Scientist: This site on a bacterial SinR family protein mixes acidic side chains and exposed backbone with hydrophobic groups. How does a minibinder cover the greasy parts while satisfying the polar ones?

The target sequence is: MSKIFLITYDLKEPGQDYSDLYEAIKGLGDWQHPLESVWMVKVNDFIVAQNIYDTLRPQIDENDLLFIVDITDRNRQGWLSKTVWTWLNKE

The starting binder is: HPEDIGLPPSERAFRKRQRAAIVSPKREIREVKAAAGELNPKYAKARLAFLRLQIKIAKQKLQ

Co-folded model of the target and the binder:
Amino acid sequence: MSKIFLITYDLKEPGQDYSDLYEAIKGLGDWQHPLESVWMVKVNDFIVAQNIYDTLRPQIDENDLLFIVDITDRNRQGWLSKTVWTWLNKE
Amino acid sequence: HPEDIGLPPSERAFRKRQRAAIVSPKREIREVKAAAGELNPKYAKARLAFLRLQIKIAKQKLQ
């Protein structure tokens, strides 16, 4: 069983190398990057937002913003690629 | 499994899932280490750390 988390951020230094953050997000599991500041990841169902936060928070500066929400089976709508919607609707 | 003898069916199923939740990340750790020369080093470090965290959490749920 898996959960889907939405991960969003506001990174305050646009010229800075954030590759540690991006690779940490990819390391969580199967992922999509549908918007520039928004990722979606599939993780095992025993993972909670705090676990993802603890993994990602060290990869950003104190001025950066990070928000994580479980979107598993939530009412969702948007204008996104077919690939993302197919991925979201897979079990 | 000997530890499950006498437990209700829902508890047996839960413990079986938690044991499986340990086995899969242990296997993937071996696979990531074996492929390390082909992977982005930052990715490999991050993936290993998160797999180890998953094992830690799954073990805690069995206690």
């Amino acid at each position: 069983m898996s959960k889907i988390f939405l991960i969003t951020y506001d990174l305050k230094e646009p010229g800075q190398d954030y590759s540690d953050l991006y690779e940490a997000i990819k390391g969580l599991g199967d992922w999509q990057h549908p918007l520039e500041s928004v990722w979606m990841v599939k993780v095992n169902d025993f993972i909670v937002a705090q676990n993802i936060y603890d993994t990602l928070r060290p990869q950003i500066d104190e001025n950066d913003l990070l928000f994580i929400v479980d979107i598993t089976d939530r009412n969702r709508q948007g204008w996104l690629s077919k690939t993302v919607w197919t991925w979201l609707n897979k079990e | 499994h000997p530890e499950d003898i006498g437990l209700p069916p829902s508890e047996r199923a839960f413990r079986k899932r938690q044991r499986a939740a340990i086995v899969s990340p242990k296997r993937e750790i071996r696979e990531v280490k074996a492929a390390a020369g082909e992977l982005n080093p930052k990715y490999a470090k991050a993936r290993l750390a998160f797999l180890r965290l998953q094992i830690k959490i799954a073990k805690q749920k069995l206690q």

Colleague: We can judge each change against the parent sequence, meaning the best binder so far. All the structures, gains, losses and neutral effects are computational estimates, not measurements.

Scientist: In the first trial, is the binder's Lys42→Arg with Phe50→Leu harmful or helpful?

Colleague: Very harmful, the predictions suggest. In the parent's second helix, Lys42 forms salt bridges with target Asp17 and Asp20 and a hydrogen bond to Ser19, while Phe50 rests against target Leu28, Ile47 and Thr55. The variant cannot be placed reliably, and neither change can be singled out.

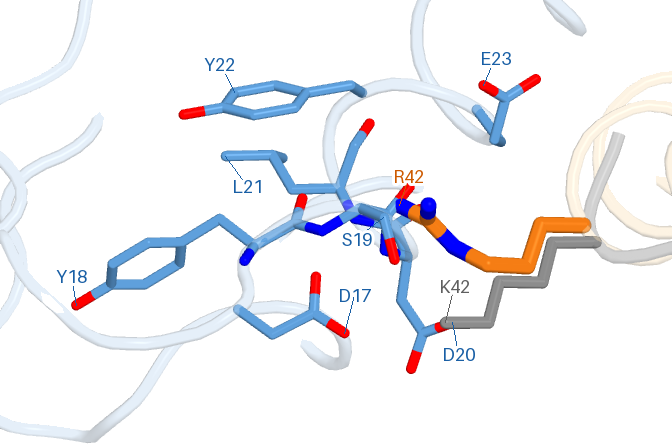
Binder Lys42→Arg is overlaid on the parent's pose, with the old side chain gray, the new one orange, and target residues including Asp17, Ser19 and Asp20 blue. Each close-up shows one of several predicted models, with close polar atoms joined by dashes; the description keeps to bonds found in a majority of the models.

Scientist: Would you label Gln54→Glu a gain, a loss or neutral for binding?

Colleague: Neutral, as modelled. Either side chain, on the second helix, hydrogen-bonds to target Asn44 and lies against Phe46, so the added charge seems to matter little.

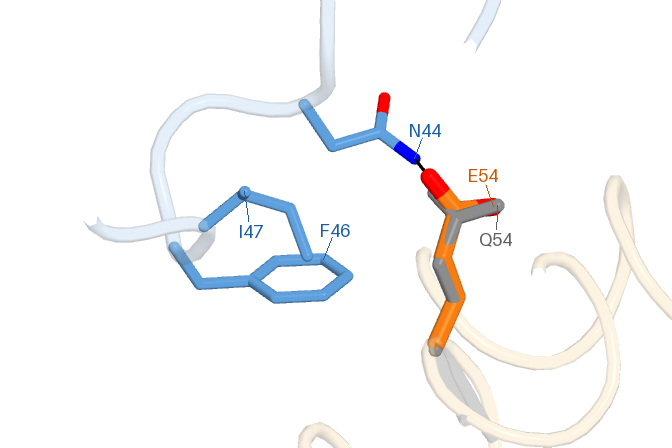
Binder Gln54→Glu is shown with target Asn44, Phe46 and Ile47.

Scientist: Compared with the parent sequence, does Ala20→Glu with Gln54→Glu improve binding?

Colleague: No, predicted binding is on a par. Position 20, in the binder's first helix, makes no lasting target contact with either side chain, and Glu54 again preserves the glutamine's contacts.

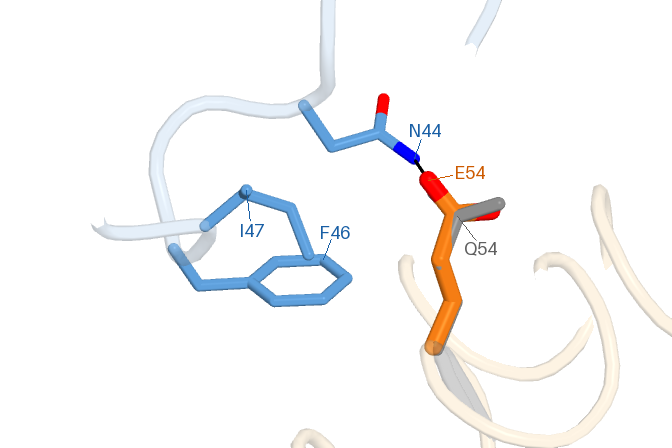
Binder Gln54→Glu appears beside target Asn44, Phe46 and Ile47.

Scientist: Is Ala21→Leu with Lys61→Arg harmful or helpful?

Colleague: Neither, by the predictions, so the starting binder remains the parent. Both positions, one on each helix, touch target Phe46 before and after. Binder Arg17 picks up a salt bridge to target Asp45, without evident net benefit.

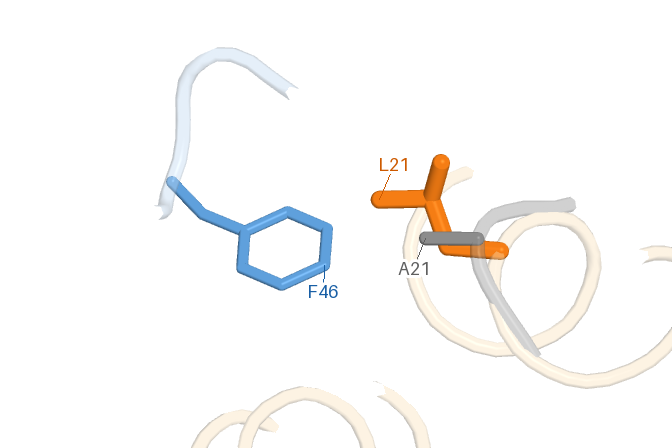
Binder Ala21→Leu is shown with target Phe46.

Scientist: Gain, loss or neutral for Phe50→Tyr?

Colleague: A large predicted loss. Tyrosine adds only a hydroxyl, but the parent's ring sits against target Leu28, Ile47 and Thr55, where that group may be crowded or lose water without finding a partner. This is an inference, since the variant has no dependable bound structure.

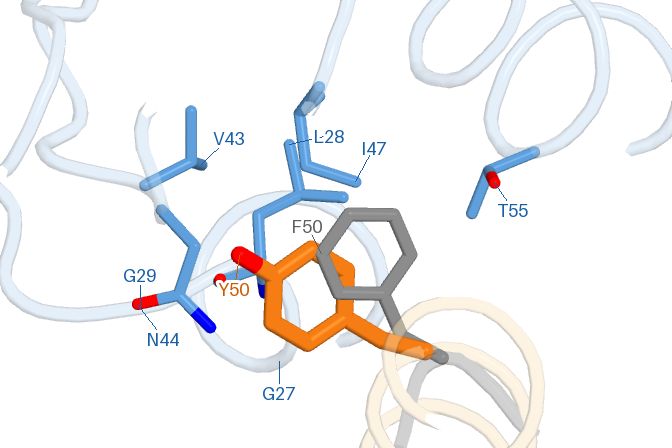
Binder Phe50→Tyr is overlaid on the parent's pose near target Leu28, Val43, Ile47 and Thr55.

Scientist: Does Gln18→Leu with Gln54→Glu bind better than the parent sequence?

Colleague: Yes, predicted binding improves, and both changes carry forward. On the first helix, Gln18 only grazes target Phe46, whereas leucine settles against it. Glu54 keeps the glutamine's contacts, binder Ala58 also reaches Phe46, and binder Arg17 pairs with target Asp45. Because Gln54→Glu alone is neutral, Leu18 probably makes the difference, by giving the aromatic ring a nonpolar neighbour.

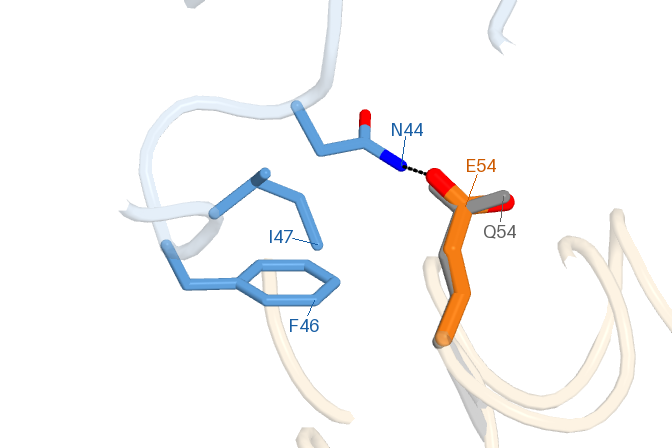
Binder Gln54→Glu is drawn alongside target Asn44, Phe46 and Ile47.

Scientist: Is Asn40→Arg with Lys42→Val harmful or helpful?

Colleague: Very harmful, as computed. Asn40, in a binder loop, lies against target Glu23, which arginine hardly reaches. Val42 still touches target Asp20 and Glu23 but cannot supply lysine's salt bridges or hydrogen bond, and binder Tyr43 loses Glu23. Lost charge pairing is a plausible cause, though this trial cannot separate the changes.

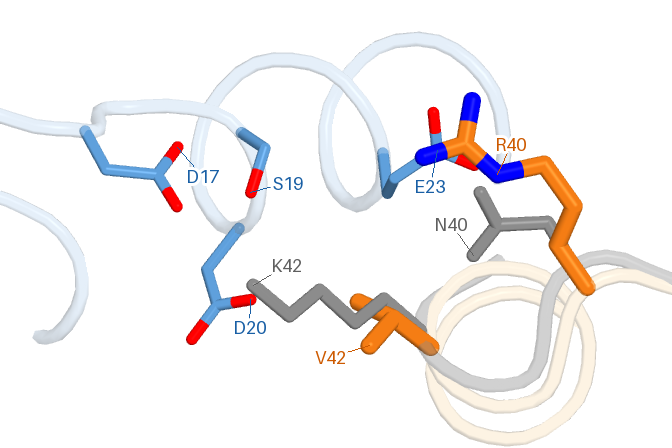
Binder Asn40→Arg and Lys42→Val are shown with target Asp17, Ser19, Asp20 and Glu23.

Scientist: How would you label Ser24→Glu with Lys61→Leu: gain, loss or neutral?

Colleague: A predicted gain, and this becomes the parent sequence. Position 24, on the first helix, has no stable target contact either way. Leu61 meets target Phe46 as lysine does, while binder Glu54 slips off that ring. Leucine may suit an aromatic surface better, but the contacts do not establish which change helps.

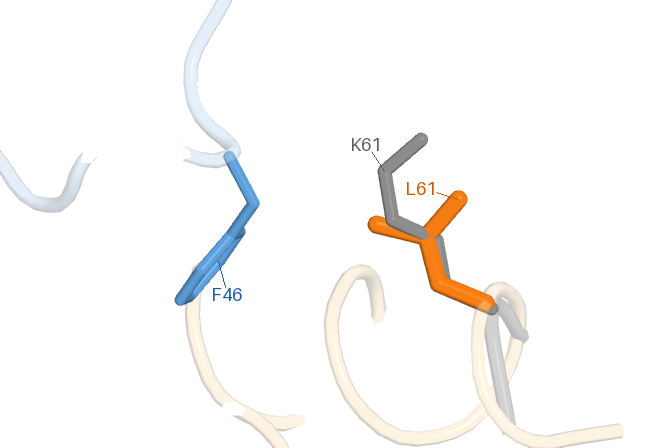
Binder Lys61→Leu is shown with target Phe46.

Scientist: Against that parent, does Phe50→Met improve binding?

Colleague: No, predicted binding declines sharply. Methionine still touches target Leu28 and Ile47, but other contacts shift. Binder Leu53 gains target Ile47 and Asn51, while binder Phe14 leaves target Phe46 and binder Lys42 loses its bonds to target Asp17 and Ser19. A flexible chain may seat the helix less well than a flat, rigid ring.

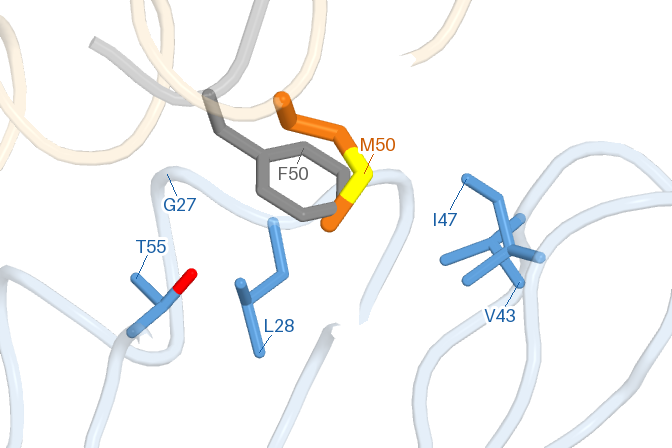
Binder Phe50→Met appears among target Leu28, Val43, Ile47 and Thr55.

Scientist: Is Arg17→Phe with Tyr43→Trp harmful or helpful?

Colleague: Harmful, going by the predictions. On the first helix, Phe17 keeps target Met1 and adds Asn44 and Phe46, but forfeits the Asp45 salt bridge. On the second, Trp43 keeps tyrosine's contacts with target Glu23, Lys26 and Gly27 and adds a hydrogen bond to the Lys26 backbone. Binder Phe14 and Ile57 lose target Phe46 and Asn51, respectively. The new contacts apparently fail to repay the losses, and either change could be responsible.

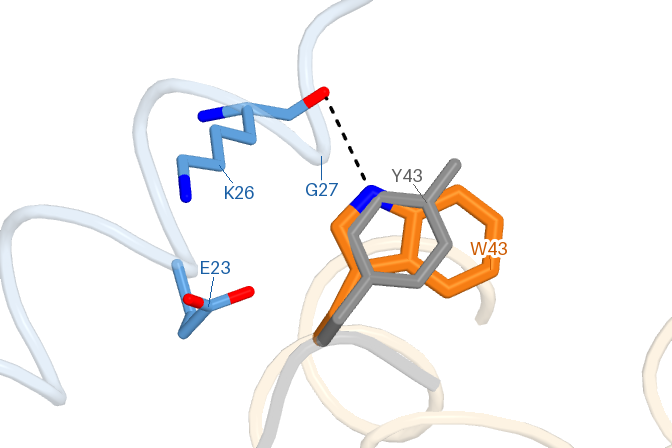
Binder Tyr43→Trp is shown with target Glu23, Lys26 and Gly27.

Scientist: Is Glu54→His a gain, a loss or neutral?

Colleague: A computed loss. Histidine retains the hydrogen bond to target Asn44 and adds packing against Asn44, Phe46 and Ile47, while binder Phe14 loses Phe46. The ring may disturb nearby packing, but the contacts offer no clear explanation.

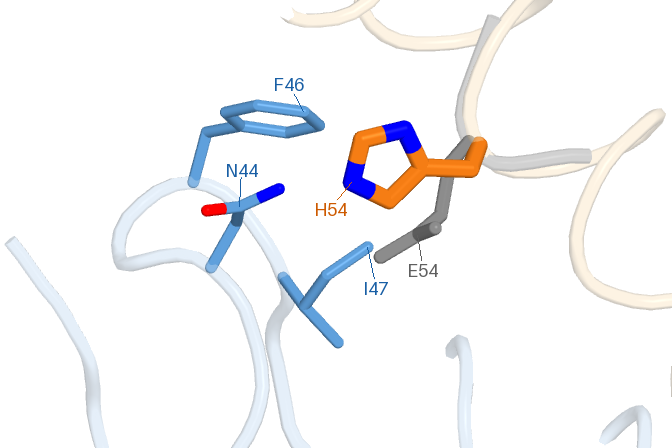
Binder Glu54→His appears beside target Asn44, Phe46 and Ile47.

Scientist: Does Arg47→Gln improve on the parent sequence?

Colleague: No, predicted binding falls steeply. From the second helix, Arg47 hydrogen-bonds to the backbone of target Gly27 and Leu28, whereas glutamine merely brushes Gly27. These residues end a target helix, where free carbonyl oxygens would suit a long, positively charged donor.

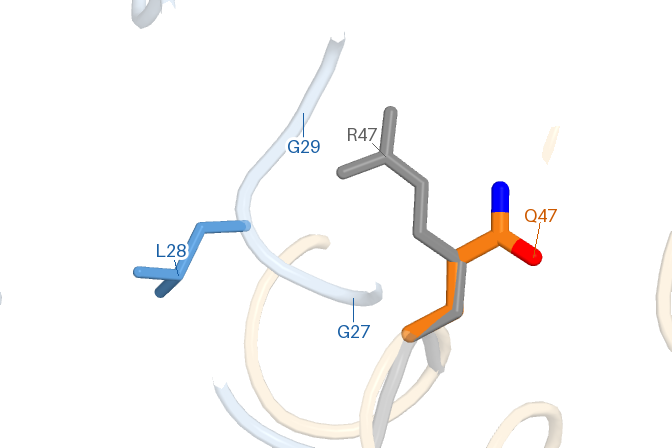
Binder Arg47→Gln is shown with target Gly27, Leu28 and Gly29.

Scientist: And is Arg47→Tyr harmful or helpful?

Colleague: Harmful in the predictions, though less so than glutamine. Tyrosine also loses the backbone hydrogen bonds, but it stays against target Gly27, which may soften the loss.

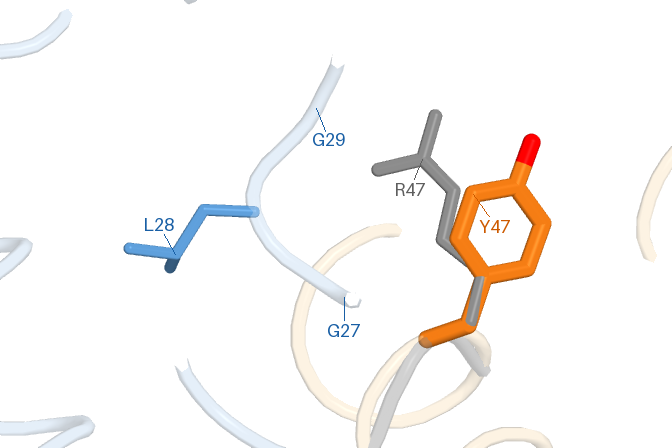
Binder Arg47→Tyr appears beside target Gly27, Leu28 and Gly29.

Scientist: Which label fits Phe50→Ile with Ala58→Val: gain, loss or neutral?

Colleague: A large modelled loss. Ile50 still meets target Leu28 and Ile47, and Val58, further along the helix, still meets target Phe46. Some contacts appear elsewhere, but binder Arg17 loses target Met1 and Asp45, and binder Phe14 loses Phe46. The branched side chains may alter how the binder sits, though their separate effects are unknown.

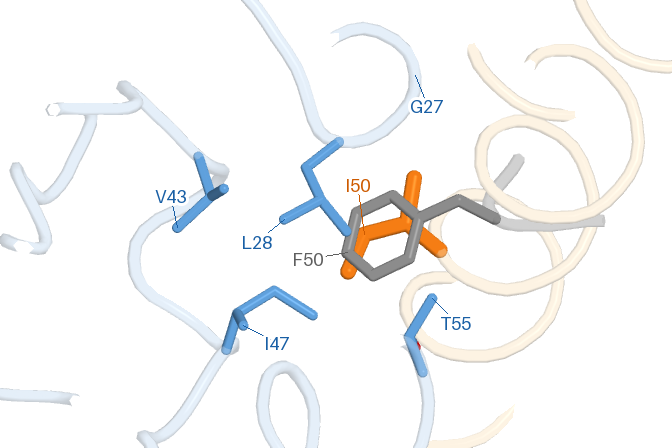
Binder Phe50→Ile is drawn among target Leu28, Val43, Ile47 and Thr55.

Scientist: Compared with the parent sequence, does Lys42→His improve binding?

Colleague: No, binding is expected to decline. Histidine hydrogen-bonds to target Asp20 and keeps the packing there and on Glu23, but the salt bridges and the Ser19 bond disappear. Being shorter and mostly uncharged, it probably matches this acidic patch less well.

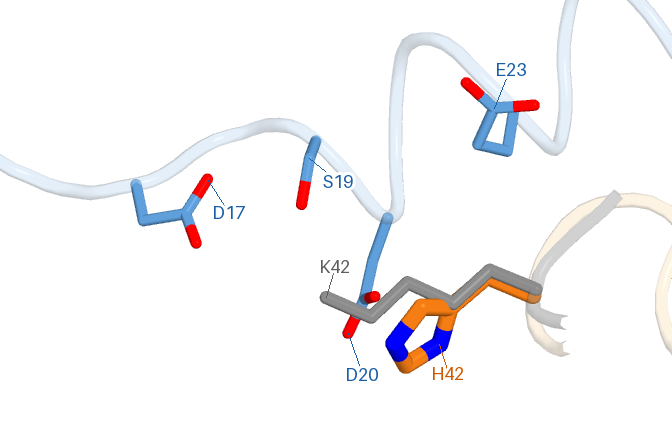
Binder Lys42→His is shown with target Asp17, Ser19, Asp20 and Glu23.

Scientist: Is Lys42→Arg with Phe50→Arg harmful or helpful?

Colleague: Very harmful, according to the predictions. No reliable bound arrangement emerges, so there are no new contacts to read. Putting a charge where Phe50 meets target Leu28 and Ile47 is plausibly costly. Arginine at binder position 42 only appears alongside a Phe50 change, so its own effect is unresolved.

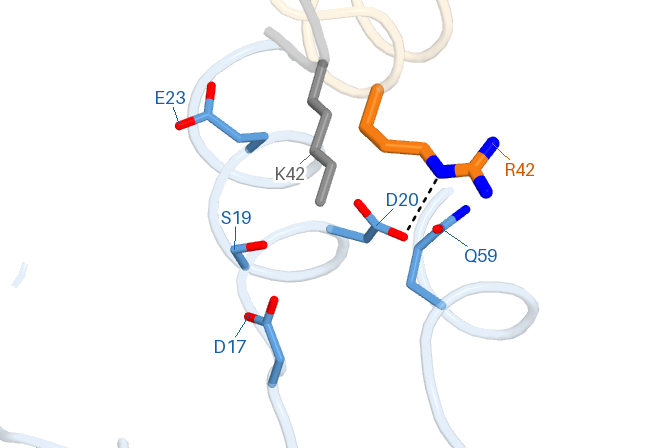
Binder Lys42→Arg appears with target Asp17, Ser19, Asp20 and Glu23.

Scientist: Gain, loss or neutral for Pro25→Asn?

Colleague: A predicted gain, and the change is kept. Proline, in the first helix, has no persistent target contact, and asparagine only skims target Asn44. However, binder Phe50 gains target Val43, and binder Glu54 gains target Phe46 and Ile47. The benefit may be indirect, since replacing proline restores a backbone hydrogen-bond donor and could let the helix settle differently.

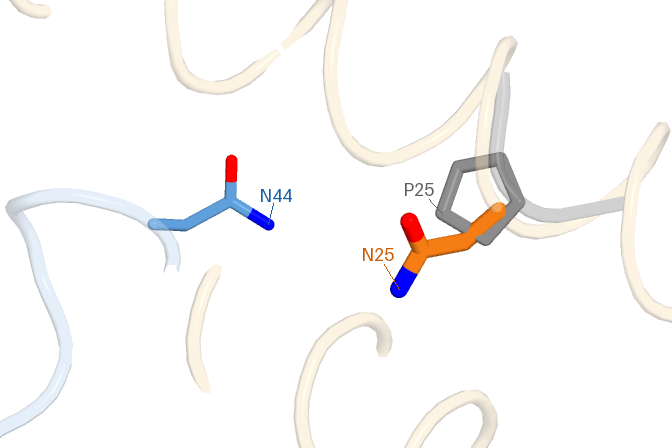
Binder Pro25→Asn is shown with target Asn44.

Scientist: Which design is best overall?

Colleague: The one carrying Gln18→Leu, Ser24→Glu, Pro25→Asn, Gln54→Glu and Lys61→Leu. It is predicted to bind far better than the starting binder, and its interface is modelled with confidence.

Its sequence is: HPEDIGLPPSERAFRKRLRAAIVENKREIREVKAAAGELNPKYAKARLAFLRLEIKIAKQLLQ

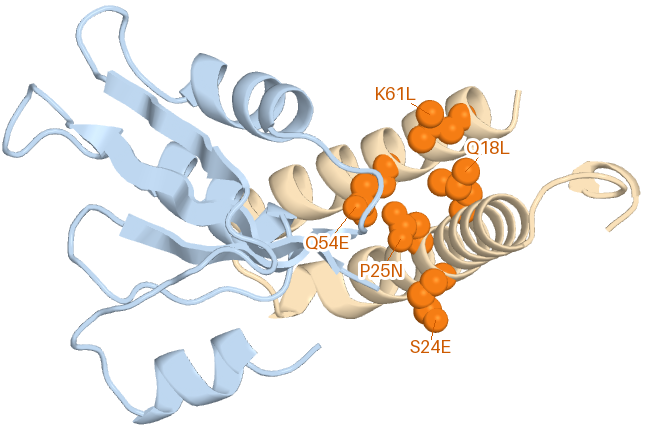
The whole final complex shows the target in pale blue and the binder in pale orange, with side chains that differ from the start as orange spheres.

Scientist: So what does this target want from a binder?

Colleague: The predictions favor three anchors on the binder's second helix. Lys42 offers a long, positive side chain to target Asp17, Ser19 and Asp20. Arg47 donates hydrogen bonds to the target backbone at Gly27 and Leu28. Phe50 lays a plain aromatic ring against target Leu28, Val43 and Ile47.

They also favor a nonpolar collar around target Phe46, formed by binder Phe14, Leu18, Ala21, Ile57, Ala58 and Leu61, with the clearest evidence for Leu18. At binder position 54, glutamine or glutamate serves target Asn44, and at 25 asparagine is preferred to proline.

They weigh against shorter, uncharged side chains at 42 or 47, histidine at 54, and replacing Phe50, even with something as similar as tyrosine. Extra contacts are a poor guide on their own, as several variants add them while losing established ones and are predicted to bind less well.